# Designing a minibinder for phosphoribosyl-AMP cyclohydrolase

How does a small protein grip a surface that water already suits? This site on bacterial phosphoribosyl-AMP cyclohydrolase mixes acidic side chains and asparagine-rich loops with a few hydrophobic residues on helices. Any polar group that a binder covers gives up water, a cost the new interface has to repay.

Target sequence: MGSRNITEKDVTDAQEKWANGVINIGKQFLEKNDYVSYAELFLDELYAFNFEDVLFKPTLASEKQFRLDKISALSYFVGKNTNYNEDKGFALNCWTNIRFENIGIKIYGDIAITMGNYFMIKDDQELKVEYSFVYKKDNQGNLRIILHDSHLPYTPASL

Starting minibinder, 79 residues: MSSFEESLAALARDFGEAPSFSEALRSERFKELAREDPTYKALYELLQSPEGRLEFYAGLEKLGIRNMADLEAYVKRQQ

Predicted structure:
């Protein structure tokens, strides 16, 4: 099984794991479980933070826009780190569904580059996000995010 | 030396080779040390809640410690 080439299905499966991971952090929080521990494992399993810096620009960070290590990334997802007053915990919005619409997937050996939208959904609300992921295959054949860049859509009336 | 800085020195000494804080702090060795050593006991008790765990990580980041390599470098600079 080892070092087979990445497929588009591998990429979409990894995106589904990410979506389910974010949703489940929120569920752990609502159920008063150890949602921080869950978020730590989420980052350990889906991002490359234990191996290298990850190029991470989260959607809802404006003061400290870039979170290149696990601790700063954790703060974005679960908040309550006094070094990041802007962080409300993105996963603590308790999203109930997350849907990807990829405009493109490019695969080069052990690297996959993806771009498109993902939609964060709760109740009757939807947050549209423009994103890029770069995945790198780890030594066990699992895809790890090494780049996550994301933004709110451009709003032309405000310029 | 503060209780927090004592914890960091102990972690660097005993867990510097661990691949991450998460792996060090979840290990059976950490739990065993917490039964024997007041510094590890205090850290272990802090880490039993999500709030305590976030406080620990915020403390690390305030000192510029983002990973185990940073921890070892920080502790070395204090010597």
């Amino acid at each position: 099984m080892g070092s087979r080439n990445i497929t588009e299905k591998d990429v979409t499966d990894a995106q589904e794991k990410w979506a389910n991971g974010v949703i489940n952090i929120g569920k752990q929080f609502l159920e008063k479980n150890d949602y921080v521990s869950y978020a730590e494992l989420f980052l350990d399993e889906l991002y490359a933070f234990n191996f290298e810096d990850v190029l991470f620009k989260p959607t809802l960070a404006s003061e400290k826009q870039f979170r290149l290590d696990k601790i700063s990334a954790l703060s974005y997802f679960v908040g309550k780190n006094t070094n990041y007053n802007e962080d409300k915990g993105f996963a603590l919005n308790c999203w109930t569904n997350i849907r990807f619409e990829n405009i493109g997937i490019k695969i080069y050996g052990d690297i996959a580059i993806t771009m498109g939208n993902y939609f964060m959904i709760k109740d009757d609300q939807e947050l549209k996000v423009e994103y890029s992921f770069v995945y790198k295959k780890d030594n066990q054949g699992n895809l790890r995010i090494i780049l996550h860049d994301s933004h709110l859509p451009y709003t032309p009336a405000s310029l | 030396m503060s209780s927090f800085e004592e914890s960091l020195a102990a972690l660097a000494r005993d867990f510097g080779e661990a691949p991450s804080f998460s792996e060090a702090l979840r290990s059976e060795r950490f739990k065993e040390l917490a039964r024997e050593d007041p510094t590890y006991k205090a850290l272990y008790e802090l880490l039993q809640s999500p709030e305590g765990r976030l406080e620990f990580y915020a403390g690390l980041e305030k000192l510029g410690i983002r990973n185990m390599a940073d921890l070892e470098a920080y502790v070395k600079r204090q010597q």

All structures and outcomes here are computed rather than measured, so they are plausible predictions that remain untested. Each round edits the baseline, the best binder so far, and is compared with it.

## Round 1: P19G and S22A

What follows from P19G in a binder loop together with S22A in helix 2?

Result: The pair is expected to reduce affinity, and the baseline stays. Binder Pro19 only grazes target Asn50, and binder Ser22 brushes target Glu40, Asp44 and Lys70. The variant cannot be placed reliably on the target, which such faint contacts do not explain.

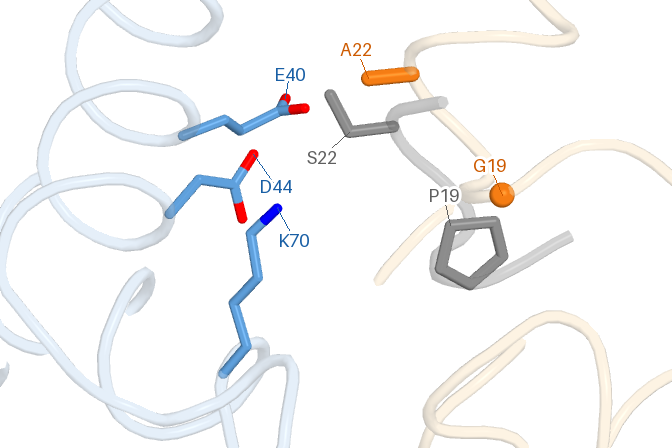
S22A and P19G with target Glu40, Asp44 and Lys70; old side chains are gray, new ones orange and target residues blue. The close-ups each come from a single predicted structure, whose polar contacts are dashed; the discussion ignores those that don't recur across predictions.

## Round 2: R26L and E61W

How does the binder fare with R26L in helix 2 and E61W in helix 5?

Result: Expected affinity is about unchanged, and neither edit is kept. Binder Leu26 still rests against target Leu41 but lacks arginine's hydrogen bond to Ser37 and salt bridge to Glu40. Binder Trp61 gives up hydrogen bonds to target Asn81 and Tyr84, adds packing against Ser72 and Asn83, and removes a negative charge near Asp69. Gains and losses may cancel.

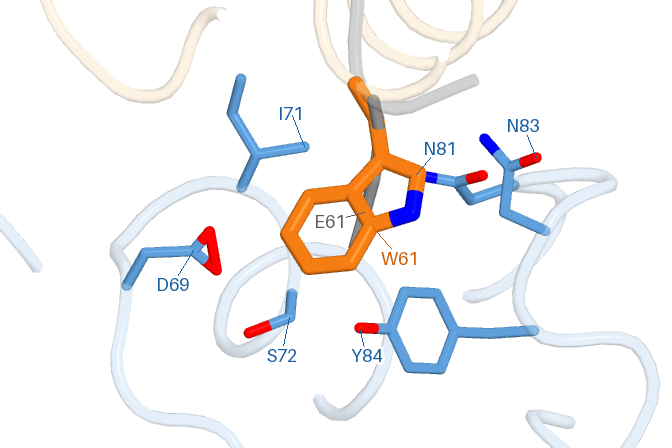
E61W with target Asp69, Ile71, Ser72, Asn81, Asn83 and Tyr84.

## Round 3: E45D and A58E

What do E45D in helix 4 and A58E in helix 5 do?

Result: Together they are expected to enhance affinity, and both enter the baseline. Binder position 45 has no lasting target contact either way. Binder Ala58 touches target Asn81 and bonds through its backbone to Asn83, whereas the longer glutamate hydrogen-bonds to the side chain and backbone of target Thr82. That reach is a likely cause, though the edits are not separated here.

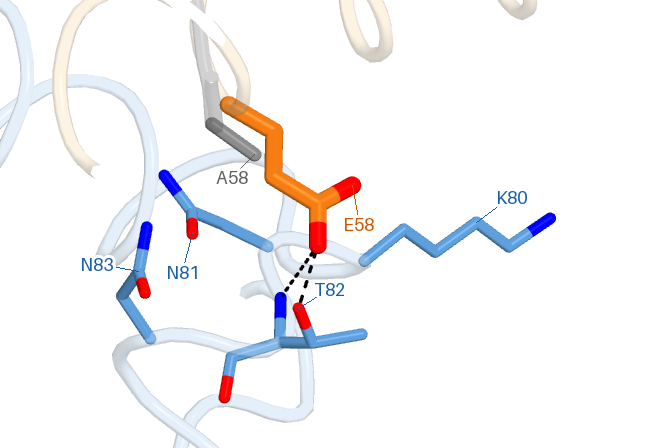
A58E with target Lys80, Asn81, Thr82 and Asn83.

## Round 4: E58L

What if E58L puts leucine at this helix 5 position?

Result: A large reduction in affinity is expected, so binder Glu58 stays. Leucine's side chain cannot make glutamate's hydrogen bonds to target Thr82, and no dependable binding arrangement emerges. This polar loop appears ill suited to a bulky hydrocarbon here.

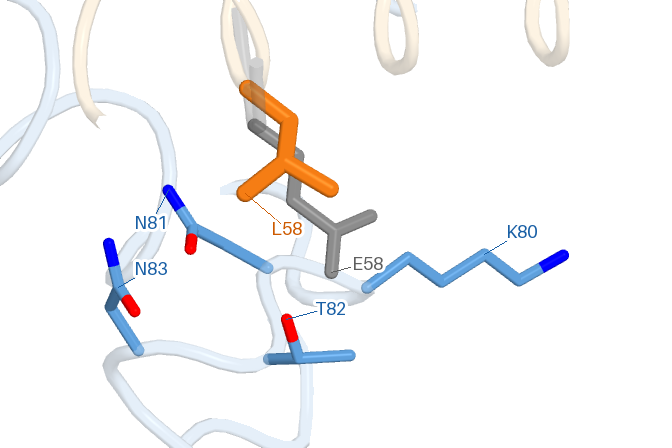
E58L with target Lys80, Asn81, Thr82 and Asn83.

## Round 5: P19G and K62D

What comes of pairing the loop edit P19G with K62D in helix 5?

Result: Enhanced affinity is expected, and both edits are carried forward. Binder position 19 still only grazes target Asn50. Binder Lys62 skims target Thr82 and Asn83, while aspartate hydrogen-bonds to Asn83. A short acceptor plausibly suits that amide, although binder Glu58 loses its bond to the target Thr82 backbone and the glycine may also contribute.

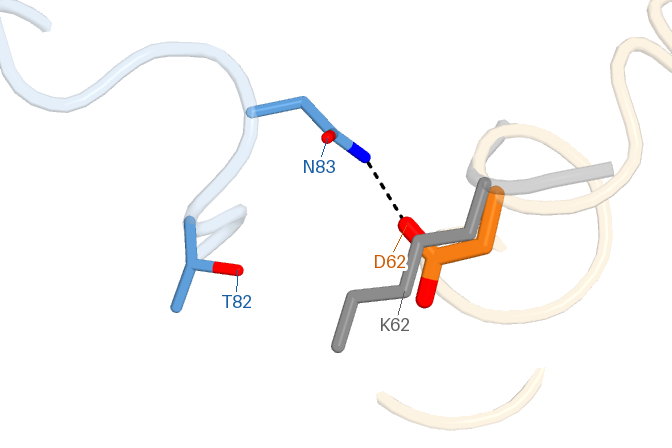
K62D with target Thr82 and Asn83.

## Round 6: E58A and N67T

How do E58A in helix 5 and N67T in a loop affect the design?

Result: They are expected to reduce affinity sharply and are dropped. The variant has no trustworthy placement. Alanine cannot supply binder Glu58's hydrogen bond to target Thr82, while binder Asn67 has no steady contact to lose. That points toward position 58 without excluding an effect of the loop edit.

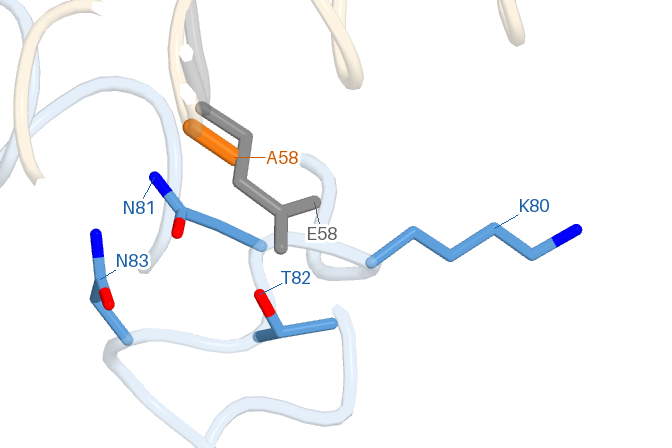
E58A with target Lys80, Asn81, Thr82 and Asn83.

## Round 7: R26F and Y57F

What happens when R26F and Y57F put phenylalanine in helices 2 and 5?

Result: Affinity is expected to be greatly reduced, so the baseline holds. Binder Arg26 bonds to target Ser37 and Glu40, and the hydroxyl of binder Tyr57 also bonds to Glu40. Phenylalanine can do neither job, and the variant's position becomes uncertain. Leaving the target acid short of partners may be the cause, but neither edit can be singled out.

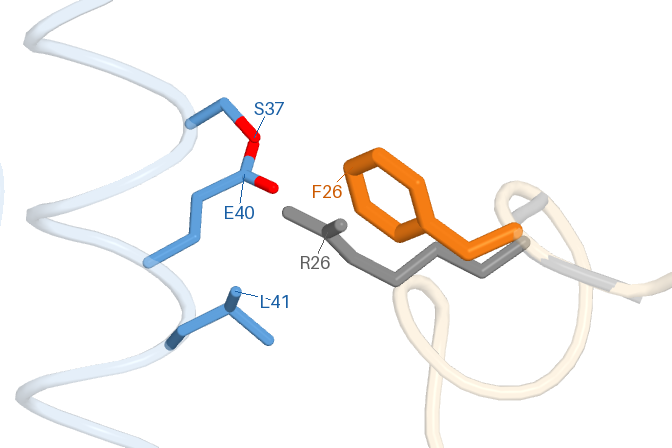
R26F, with the variant laid onto the earlier design's pose, beside target Ser37, Glu40 and Leu41.

## Round 8: L47D and R66F

What is the effect of L47D in helix 4 with R66F in a loop?

Result: This combination is expected to reduce affinity markedly and is set aside. Binder Leu47 hardly reaches target Asp34, binder Arg66 lies against target Asp69, and the variant yields no convincing complex. Adding an acid near one aspartate while removing a positive charge beside another may worsen the electrostatic match.

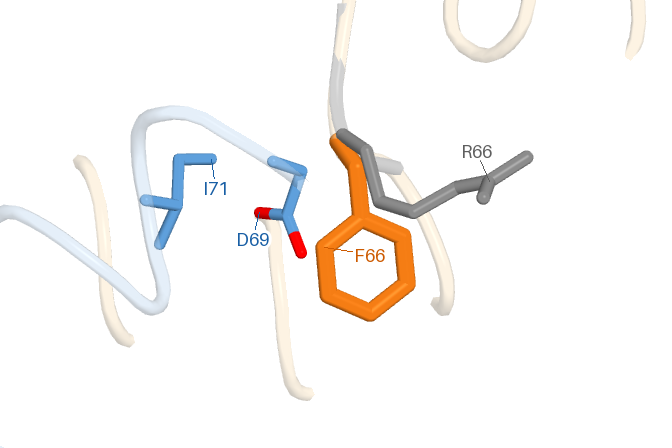
R66F, with the variant laid onto the earlier design's pose, beside target Asp69 and Ile71.

## Round 9: E61S

How does the design respond to E61S in helix 5?

Result: The edit is expected to enhance affinity greatly and joins the baseline. Binder Ser61 keeps glutamate's hydrogen bond to target Asn81 and its packing against Asn83, while giving up Ile71 and Tyr84. Binder Glu58 also regains its bond to the target Thr82 backbone. A small, neutral, polar side chain may let the helix settle more comfortably against this loop.

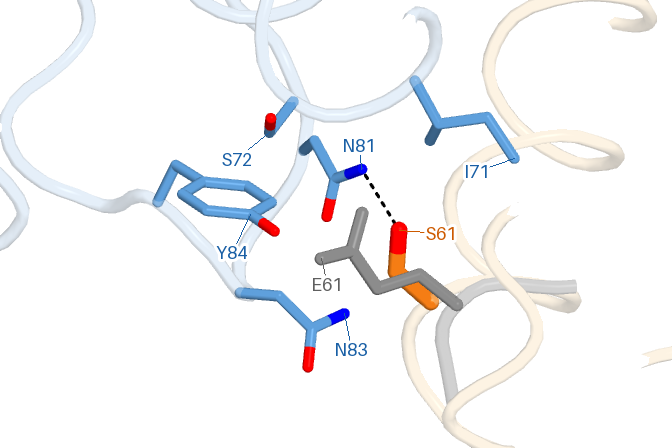
E61S with target Ile71, Ser72, Asn81, Asn83 and Tyr84.

## Round 10: R53Y and Y57G

What if helix 5 carries both R53Y and Y57G?

Result: Much lower affinity is expected, and neither edit is retained. Binder Arg53 forms salt bridges with target Asp34 and Glu40, while binder Tyr57 bonds to Glu40 and covers target Ile71 and Leu74. The variant finds no reliable fit. Lost partners for the acids could explain this, as could glycine's tendency to loosen helices.

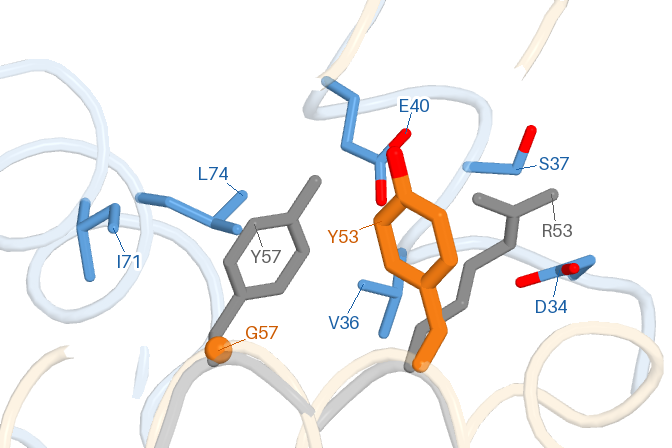
R53Y and Y57G, with the variant laid onto the earlier design's pose, beside target Asp34, Val36, Ser37, Glu40, Ile71 and Leu74.

## Round 11: S20T and R26H

Where do S20T in a loop and R26H in helix 2 leave the binder?

Result: They are expected to reduce affinity, leaving the baseline in place. Binder Thr20 touches target Asn50 as serine does. Binder His26, however, keeps none of arginine's contacts with target Ser37, Glu40 and Leu41, and binder Ser22 loses its bond to target Lys70. Histidine, shorter and mostly uncharged, is the likelier cause.

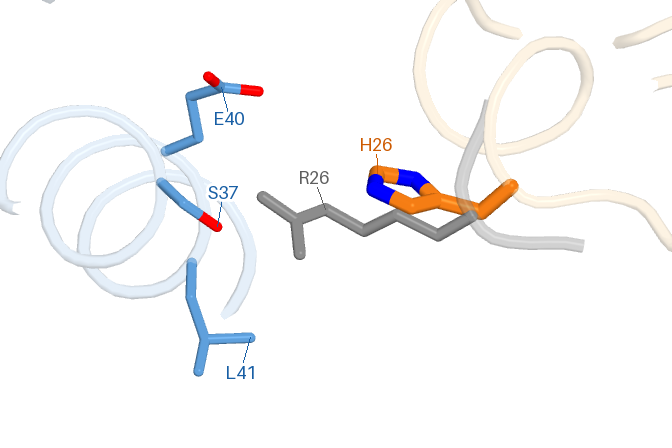
R26H with target Ser37, Glu40 and Leu41.

## Round 12: S22A and E58A

What do the alanine edits S22A and E58A do in helices 2 and 5?

Result: A steep reduction in affinity is expected, and both are discarded. Binder Ala22 loses serine's hydrogen bonds to target Asp44 and Lys70, and binder Ala58 trades the bonds to target Thr82 for a backbone bond to Asn83. Binder Arg26 also shifts from target Ser37 and Glu40 to Asp44. Disturbing separate polar patches at once may explain the size of the effect.

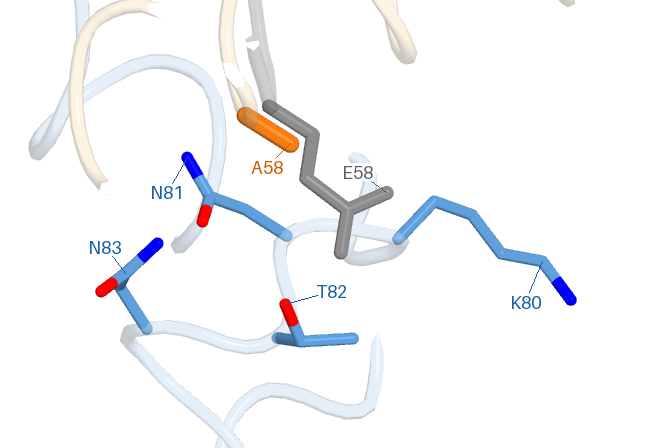
E58A with target Lys80, Asn81, Thr82 and Asn83.

## Round 13: S22A

What does S22A do on its own?

Result: It is expected to reduce affinity, so binder Ser22 remains. The bonds to target Asp44 and Lys70 vanish, and binder Arg26 again leaves target Ser37 and Glu40 for Asp44, close to the like charge of Lys70. The serine hydroxyl seems to help keep this network in order. The larger loss in round 12 suggests that binder Glu58 matters independently.

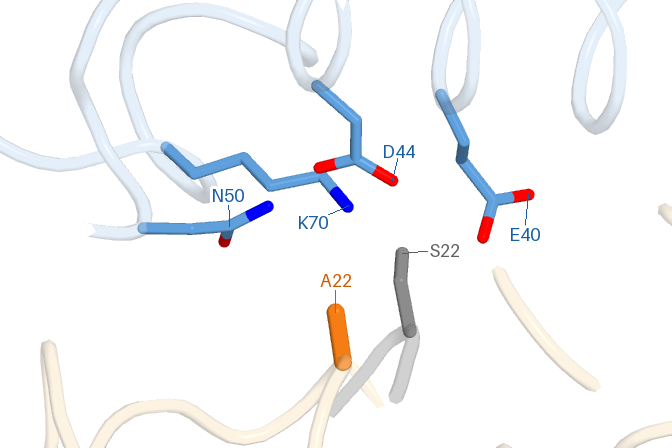
S22A with target Glu40, Asp44, Asn50 and Lys70.

## Round 14: R26Q

How does R26Q, a neutral amide in helix 2, compare?

Result: Reduced affinity is expected, and the baseline keeps arginine. Binder Gln26 merely brushes target Asp44 instead of engaging Ser37, Glu40 and Leu41. Binder Pro50 and Arg53 lose packing against target Tyr35 and Val36 respectively, though binder Ser20 gains a hydrogen bond to target Asn50. Polarity alone apparently cannot replace arginine's reach and charge.

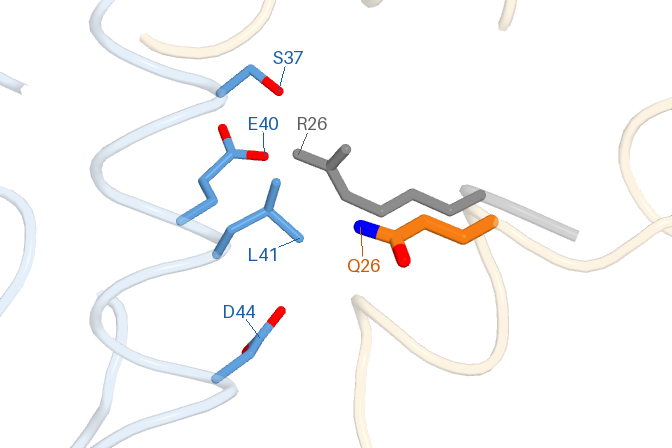
R26Q with target Ser37, Glu40, Leu41 and Asp44.

## Round 15: P50M

What follows from P50M in helix 5?

Result: This edit is expected to reduce affinity and is not adopted. Binder Pro50 sits against target Asp34, Tyr35 and Val36. With methionine the binder docks differently, and the residue meets target Tyr38, Leu41, Phe42, Glu45 and Leu46, its backbone bonding to Glu45. Compact, rigid proline may favor the original orientation.

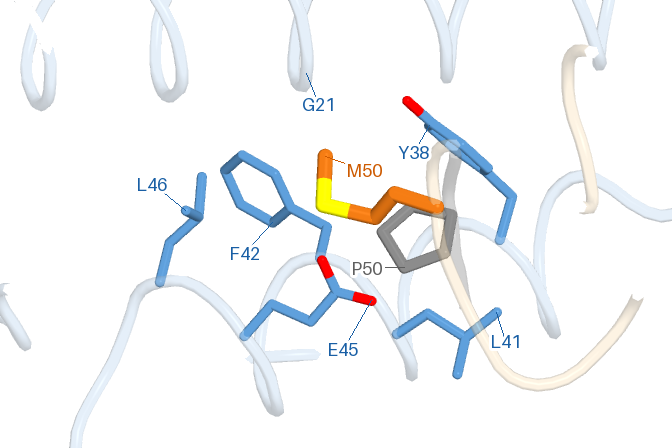
P50M, with the old binder laid onto the new pose, beside target Gly21, Tyr38, Leu41, Phe42, Glu45 and Leu46.

## Round 16: Y57N

What if Y57N exchanges a ring for an amide in helix 5?

Result: Affinity is expected to stay much the same, and tyrosine remains in the baseline. Binder Asn57 preserves the hydrogen bond to target Glu40 but loses the packing against Glu40, Ile71 and Leu74. Binder Arg26 also loses its bond to the target Ser37 backbone. Donating a hydrogen bond may matter more at position 57 than having a ring.

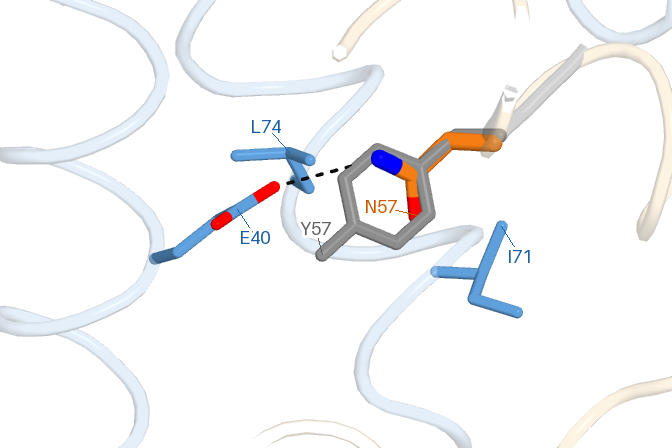
Y57N with target Glu40, Ile71 and Leu74.

## Round 17: R53I and E58S

How do R53I and E58S act together in helix 5?

Result: They are expected to reduce affinity substantially, and the baseline stands. Binder Ile53 still touches target Val36 but forfeits the salt bridges to Asp34 and Glu40, whereas binder Ser58 retains the hydrogen bonds to target Thr82. Among other shifts, binder Arg26 releases target Ser37 and gains a salt bridge to Asp44. The lost charge at position 53 is the likelier cause, though it is not tested alone.

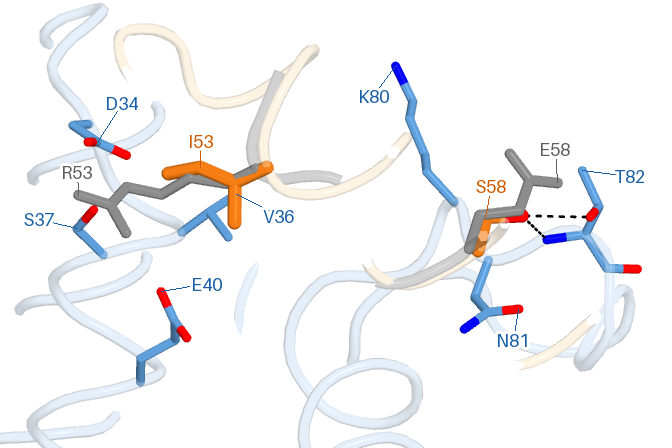
E58S and R53I with target Asp34, Val36, Ser37, Glu40, Lys80, Asn81 and Thr82.

## The best design

The baseline from round 9 is the best overall. It carries P19G, E45D, A58E, E61S and K62D, which together are expected to enhance affinity greatly over the start, and its interface is predicted with confidence.

Final sequence: MSSFEESLAALARDFGEAGSFSEALRSERFKELAREDPTYKALYDLLQSPEGRLEFYEGLSDLGIRNMADLEAYVKRQQ

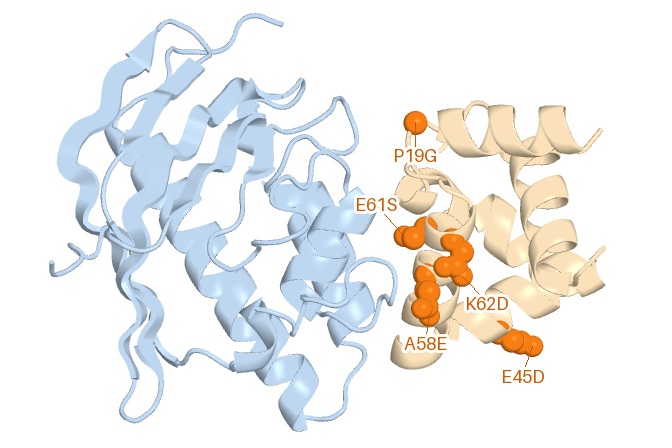
The whole final complex, with the target pale blue, the binder pale orange and side chains that differ from the start as orange spheres.

## What this target wants from a binder

Along the target's acidic stretch, the predictions favor long, positive side chains and hydrogen-bond donors. Binder Arg26 serves target Ser37 and Glu40, binder Arg53 bridges target Asp34 and Glu40, and binder Ser22 links target Asp44 and Lys70. Binder position 57 appears to need a donor for Glu40, with tyrosine and asparagine faring alike.

At the target loop from Asn81 to Asn83, they favor polar binder residues: glutamate at 58, a small serine at 61 and, less certainly, aspartate at 62. Binder Pro50 is preferred to methionine. Binder Leu54 and Leu60 cover target Val36 and Ile71 respectively, but are never varied.

The predictions argue against leucine or alanine at binder position 58, losing the hydroxyl at 22, and glutamine at 26. Paired edits also caution against aromatic rings at 26 and removing the arginine at 53 or 66. Overall, well-placed polar partners are expected to do more for affinity here than added hydrophobic bulk.